The target was a DUF3343 domain-containing protein from an Oscillospiraceae bacterium. The site of interest lay along a helix and its neighboring strands and loops, and the binder was an antibody Fv.

Target sequence: MKYYIAVFSSITFANRIKKKLENSPGYITLMHTPMQLSEKGCSYSLRFKEDKLNSVIETAKMMNIKIVSIYTEDNNKYIKIQ

Starting antibody: VH: DVQLQESGPSLVKPSQTLSLTCSVTGDSITSGVHSWIRKFPGNRLEYMGFVFFRDIAHYNPSLKSRISITRDTSKNQYYLDLNSVTTEDTATYYCANNGGRYWGQGTLVTVSA VL: DIVLTQSPATLSVTPGNSVSLSCRASQSVGRLLHWYQQKSHESPRLLIKYLSIRASGIPSRFSGSGSGTDFTLSINSVETEDFGMYFCQQLLSSNYTFGGGTKLEIK

Residues are numbered sequentially along each chain, without an antibody numbering scheme. Every structure and binding outcome described here was computed, and none was measured.

The target's central helix presented E50, D51, N54, S55, E58 and K61, with hydrophobic L53, I57 and M62 among them. Target K20 and L21 lay on one side, and Y4 and I81 on the other. In the starting model, the heavy chain reached across the helix toward K20, while the light chain covered the I81 side. This antibody was the first baseline, the best design so far, on which mutations were made and against which they were judged.

Design 1 combined heavy-chain F52->Y with light-chain L32->V and Y96->W, and predicted binding was reduced. The antibody adopted a different pose. Both aromatic positions had engaged target E58, but the new tyrosine lay against K80 and the tryptophan against I81, while the valine met Y4 and I81. Tryptophan lacks the hydroxyl with which light-chain Y96 could bond to E58, which may have contributed.

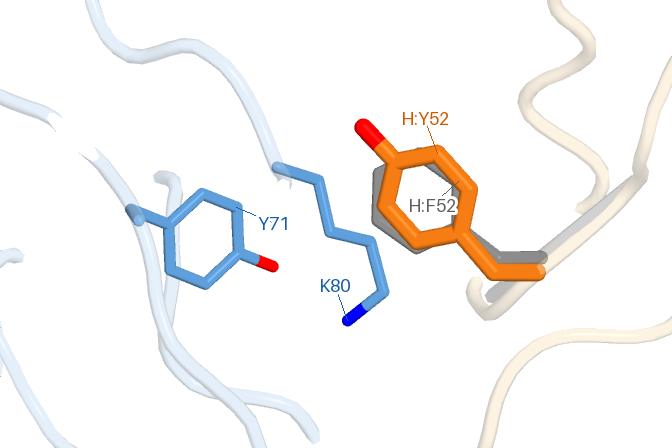
Heavy-chain F52->Y near target Y71 and K80, with the old binder laid onto the new pose; in close-ups, old side chains are gray, new ones orange and target residues blue. The close-ups each come from a single predicted structure, whose polar contacts are dashed; the description keeps to bonds found in a majority of the models.

Design 2 made only heavy-chain I56->M, leaving predicted binding essentially unchanged. Both side chains rested against target M62, suggesting that either hydrophobic shape served. The baseline kept isoleucine.

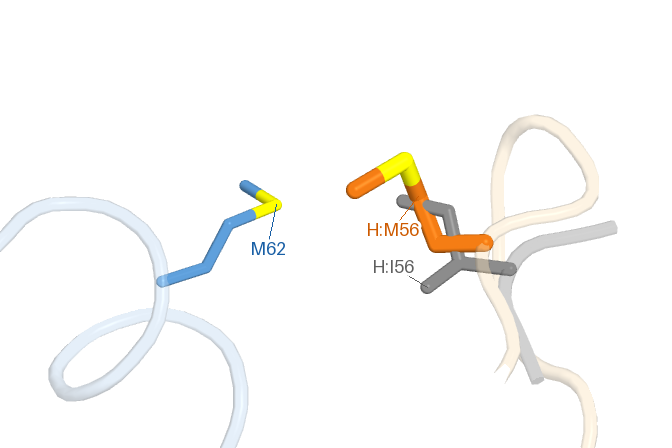
Heavy-chain I56->M beside target M62.

With heavy-chain F52->Y and light-chain Y50->S and L91->G in design 3, predicted affinity fell sharply. No reliable pose emerged. Light-chain Y50 had covered target Y4, L53 and I81, a largely hydrophobic patch that serine would struggle to fill, although the other mutations could also have been responsible.

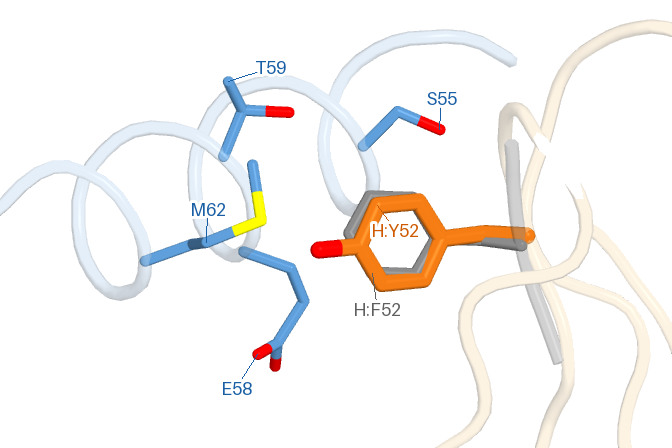
Heavy-chain F52->Y, laid onto the baseline pose, with target S55, E58, T59 and M62.

Design 4, carrying heavy-chain T30->I and light-chain L91->H and S93->N, was computed to be unfavorable. The isoleucine gained contact with target S24 and P25, and the histidine position formed a backbone hydrogen bond with K61, which the asparagine only grazed, as serine had. These apparent gains did not explain the decline.

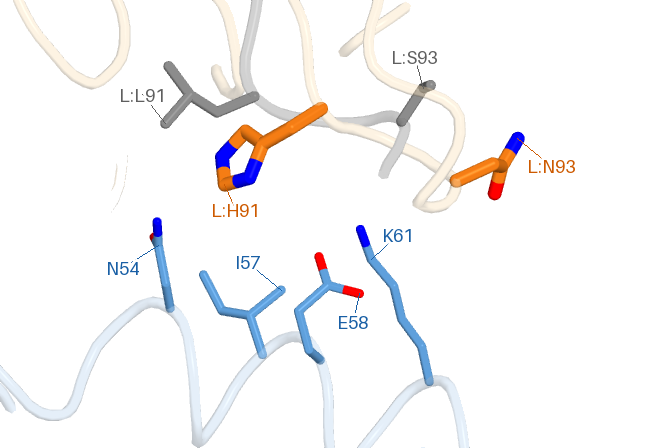
Light-chain L91->H and S93->N near target N54, I57, E58 and K61.

Design 5 introduced heavy-chain V33->T, F52->G and F53->W, and predicted binding was greatly reduced. The complex could not be modelled with confidence. Glycine removed the ring lying against target E58, while tryptophan added bulk where phenylalanine had fitted among K20, L21, T59 and M62. Their effects could not be separated from that of the threonine, at a position facing target N54.

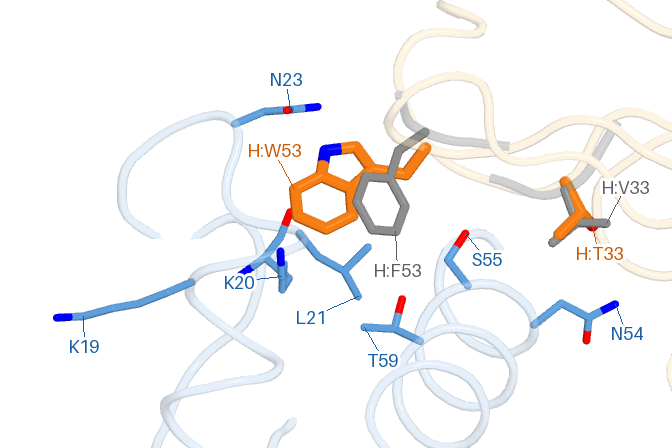
Heavy-chain F53->W and V33->T, laid onto the baseline pose, with target K20, L21, N54, S55 and their neighbors.

In design 6, heavy-chain R101->K accompanied light-chain Y50->V and S93->D; predicted affinity dropped steeply. The pose became uncertain. The arginine and serine had made only marginal contacts, so losing the tyrosine's coverage of target Y4, L53 and I81 was a plausible cause.

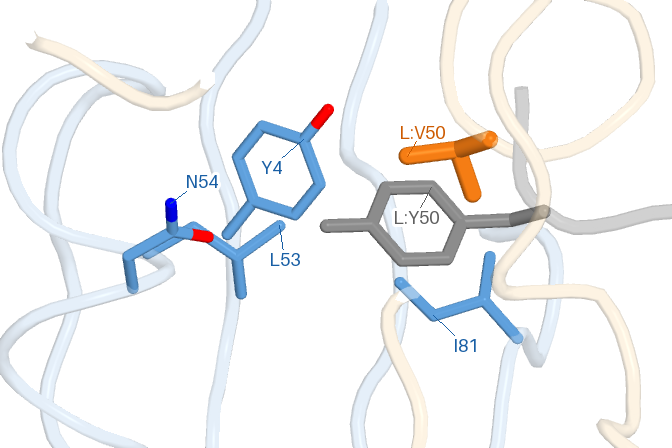
Light-chain Y50->V with target Y4, L53, N54 and I81.

Heavy-chain G32->V and light-chain R31->L and K49->R made up design 7, whose predicted binding was reduced. The new arginine preserved the salt bridge to target E50. However, the valine position lost glycine's backbone hydrogen bond with target S55, and the leucine kept contact with I81 but lost the bond to the K80 backbone. Those polar losses may have outweighed a new salt bridge from heavy-chain R101 to target E50.

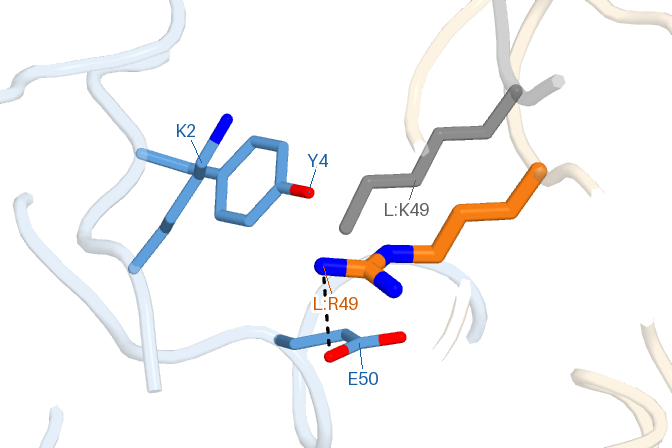
Light-chain K49->R with target K2, Y4 and E50.

For design 8, heavy-chain F52->H and N98->L with light-chain Y50->W were computed to be unfavorable. Histidine stayed against target E58, reached M62 and hydrogen-bonded to T59. Leucine, though, gave up asparagine's bond to the target D51 backbone, and tryptophan retained L53 and I81 but lost Y4. Either loss could have offset the histidine's new contacts.

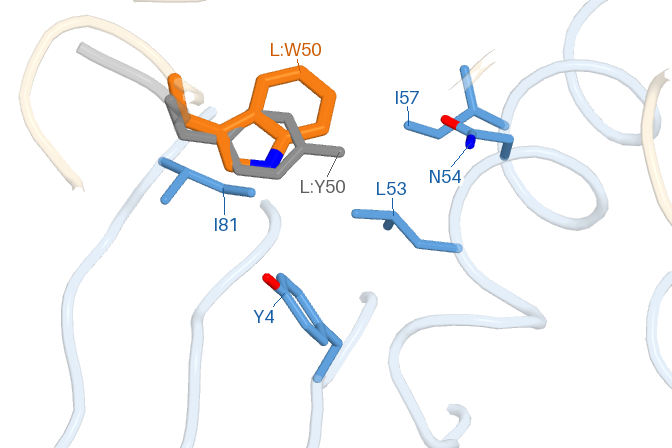
Light-chain Y50->W with target Y4, L53, N54, I57 and I81.

Design 9 brought together heavy-chain N98->Y and light-chain I53->L and L92->Y, and predicted binding was improved. Heavy-chain Y98 lay against target D51 instead of bonding to its backbone, so that bond was evidently dispensable. Light-chain L53 reached target I79, and light-chain Y92 retained the backbone bond with K61. Elsewhere, heavy-chain T30 engaged target S24 and P25, and light-chain L32 met Q82. A better overall fit may explain the gain, and all three mutations entered the baseline.

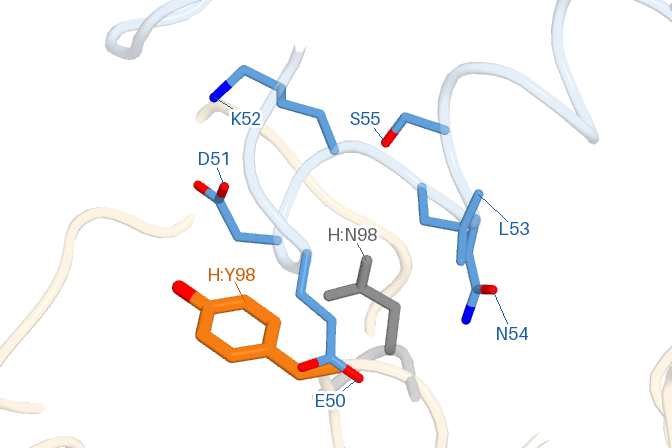
Heavy-chain N98->Y beside target residues E50 through S55.

Design 10 added heavy-chain F53->E and light-chain L32->E and S94->Y, and predicted affinity fell substantially. No dependable pose remained. The glutamates replaced hydrophobic side chains touching target K20 and Q82, adding charges that are costly to bury. Tyrosine may also have been too large to reproduce serine's hydrogen bond to target E58.

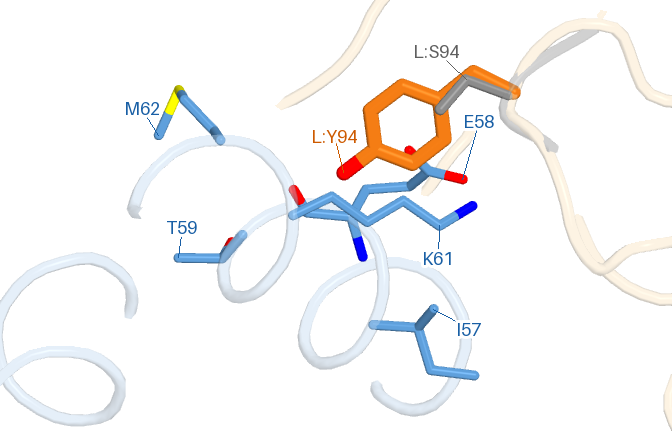
Light-chain S94->Y, laid onto the baseline pose, with target I57, E58, T59, K61 and M62.

Design 11 carried heavy-chain T30->D and light-chain L32->K and Y92->I, which lowered predicted affinity. Aspartate stayed against target P25 but lost the backbone bond with S24, and heavy-chain S31 lost its hold on target K52. Lysine added a hydrogen bond to target Q82, and the isoleucine position preserved the backbone bond with K61. The losses in the heavy-chain loop may have dominated.

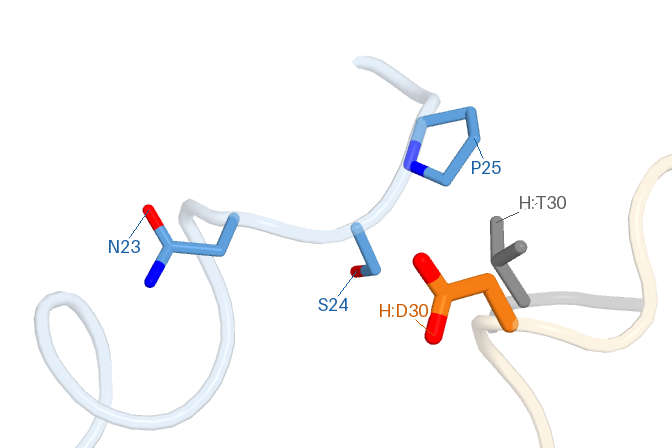
Heavy-chain T30->D beside target N23, S24 and P25.

Heavy-chain F52->S, the sole mutation in design 12, was computed to be strongly unfavorable. Without the ring against target S55 and E58, no trustworthy pose was found. This isolated change suggested that the helix needed a broad side chain here. Tyrosine, glycine and histidine had also appeared only in designs with reduced predicted binding, though always with other mutations.

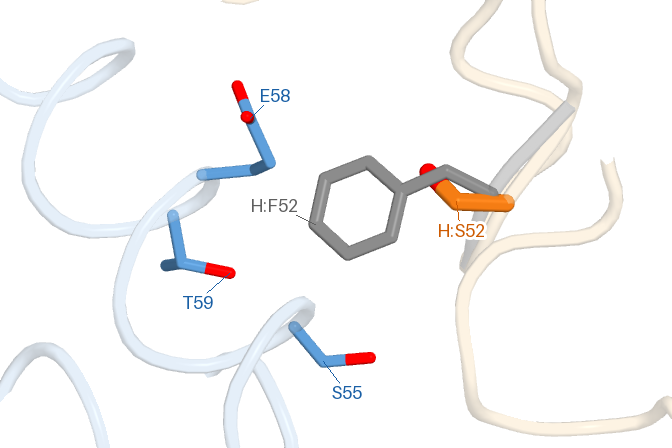
Heavy-chain F52->S, laid onto the baseline pose, with target S55, E58 and T59.

Design 13 changed only heavy-chain F53->L, and predicted affinity rose. In the baseline, phenylalanine's contact had narrowed to target K20, whereas leucine reached K20, L21 and M62. The smaller, flexible hydrophobic side chain probably fitted better between the helices. Although heavy-chain S31 lost its hydrogen bond to target K52, this design became the baseline.

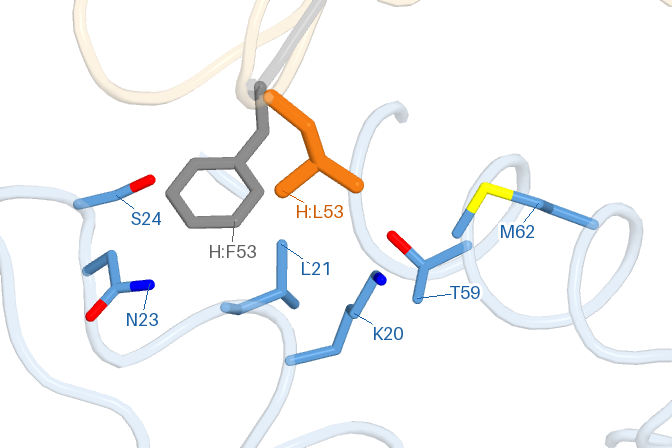
Heavy-chain F53->L among target K20, L21, N23, S24, T59 and M62.

Design 14 combined heavy-chain T30->H with light-chain K49->W and Y50->L; predicted binding was much reduced. Its placement on the target was unresolved. Tryptophan could not replace lysine's salt bridge to target E50, leucine offered less surface than tyrosine to L53 and I81, and histidine altered the position facing S24 and P25. Any of these could have contributed.

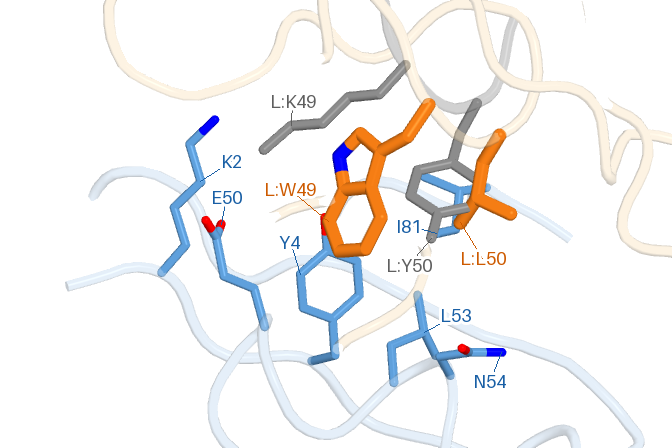
Light-chain Y50->L and K49->W with target K2, Y4, E50, L53, N54 and I81.

In design 15, heavy-chain D27->E, V33->A and R54->K produced a large fall in predicted affinity. Glutamate no longer sat near the like-charged target D51, but alanine only brushed N54 and S55, which valine had covered, and lysine lost arginine's contact with N23. Heavy-chain L53 also lost target M62, and light-chain L53 lost I79. Looser packing apparently outweighed any relief of repulsion.

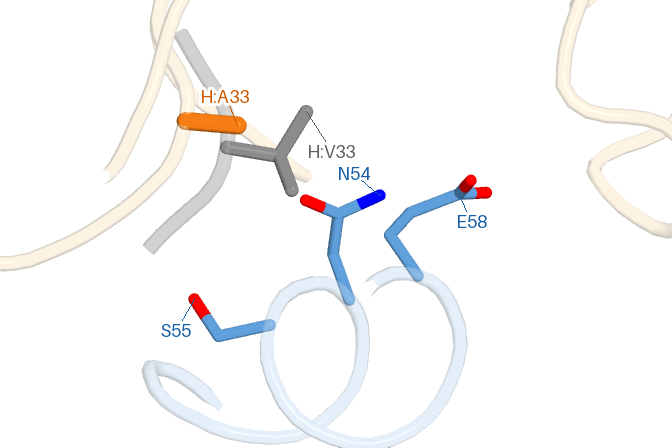
Heavy-chain V33->A with target N54, S55 and E58.

Design 16, with heavy-chain G32->P and F50->Y and light-chain L53->K, was computed to be highly unfavorable. It yielded no convincing pose. Proline may have distorted the loop near target D51 and S55, tyrosine added a hydroxyl to the ring against E58, and lysine put a charge where leucine had met hydrophobic I79.

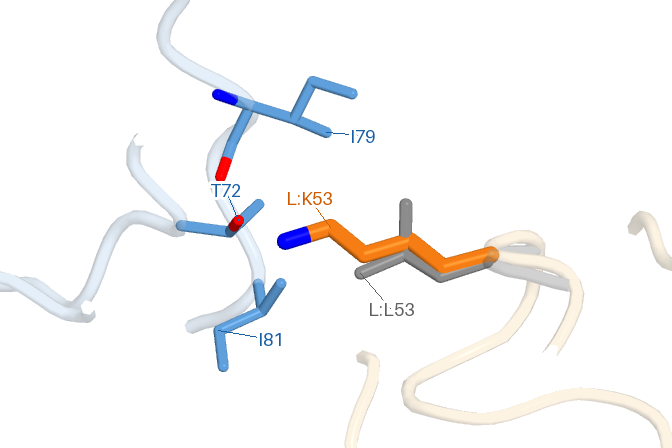
Light-chain L53->K, laid onto the baseline pose, with target T72, I79 and I81.

Design 17 made heavy-chain V33->T and R101->Y and light-chain L51->A, and predicted binding was improved. Threonine, similar to valine in shape, kept contact with target N54 and added hydrogen bonding through side chain and backbone. Tyrosine exchanged arginine's salt bridge with target E50 for a hydrogen bond and close packing. Light-chain position 51 had no lasting target contact before or after. The heavy-chain changes offered the likeliest explanation, though neither was isolated, and threonine's presence in design 5 showed how much context could matter. All three were kept.

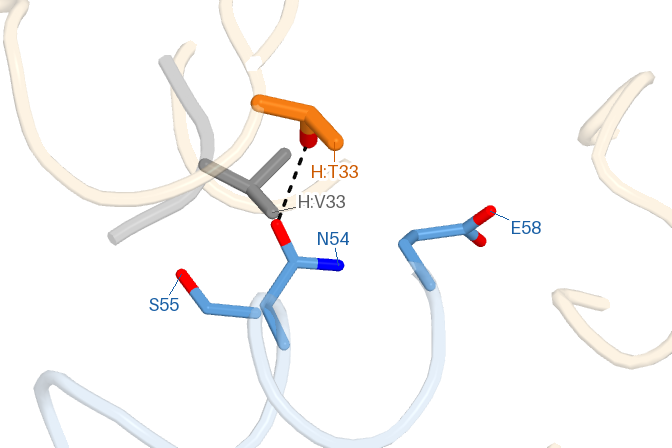
Heavy-chain V33->T with target N54, S55 and E58.

Design 17 was the best overall, with a confidently modelled interface and far better predicted binding than the starting antibody. It carried heavy-chain V33->T, F53->L, N98->Y and R101->Y, and light-chain L51->A, I53->L and L92->Y.

Final antibody: VH: DVQLQESGPSLVKPSQTLSLTCSVTGDSITSGTHSWIRKFPGNRLEYMGFVFLRDIAHYNPSLKSRISITRDTSKNQYYLDLNSVTTEDTATYYCANYGGYYWGQGTLVTVSA VL: DIVLTQSPATLSVTPGNSVSLSCRASQSVGRLLHWYQQKSHESPRLLIKYASLRASGIPSRFSGSGSGTDFTLSINSVETEDFGMYFCQQLYSSNYTFGGGTKLEIK

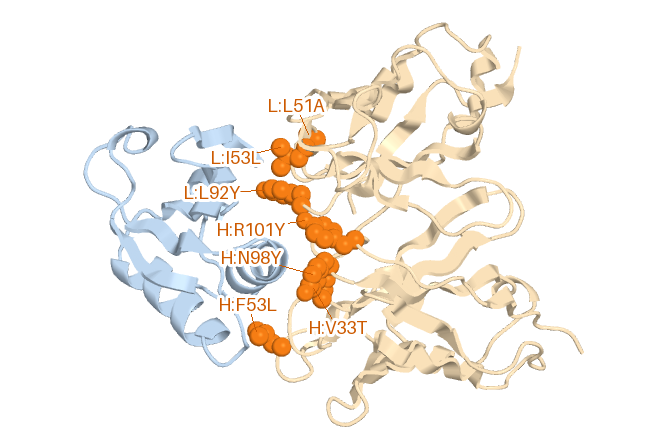
The final complex, with the target pale blue, the antibody pale orange and side chains that differ from the start shown as orange spheres.

The predictions favored a binder that both covered the central helix and satisfied its polar groups. Heavy-chain F50 and F52 lay against target E58, while light-chain S94 and Y96 hydrogen-bonded to it. Target N54 was served by the small, polar heavy-chain T33 and the ring of heavy-chain Y98, and target E50 by heavy-chain Y101 and the positive charge of light-chain K49. Target K61 bonded to the backbone of light-chain positions 91 to 93, and target S55 to that of heavy-chain G32.

On the flanks, the predictions favored aliphatic side chains at heavy-chain positions 53 and 56 against target M62, and tyrosine at light-chain position 50 over target L53 and I81, supported by leucines at light-chain positions 32 and 53. The clearest change to avoid was shrinking heavy-chain F52. Evidence from combined mutations also argued against replacing light-chain Y50 or heavy-chain G32, trimming heavy-chain position 33, and putting charges at hydrophobic contacts.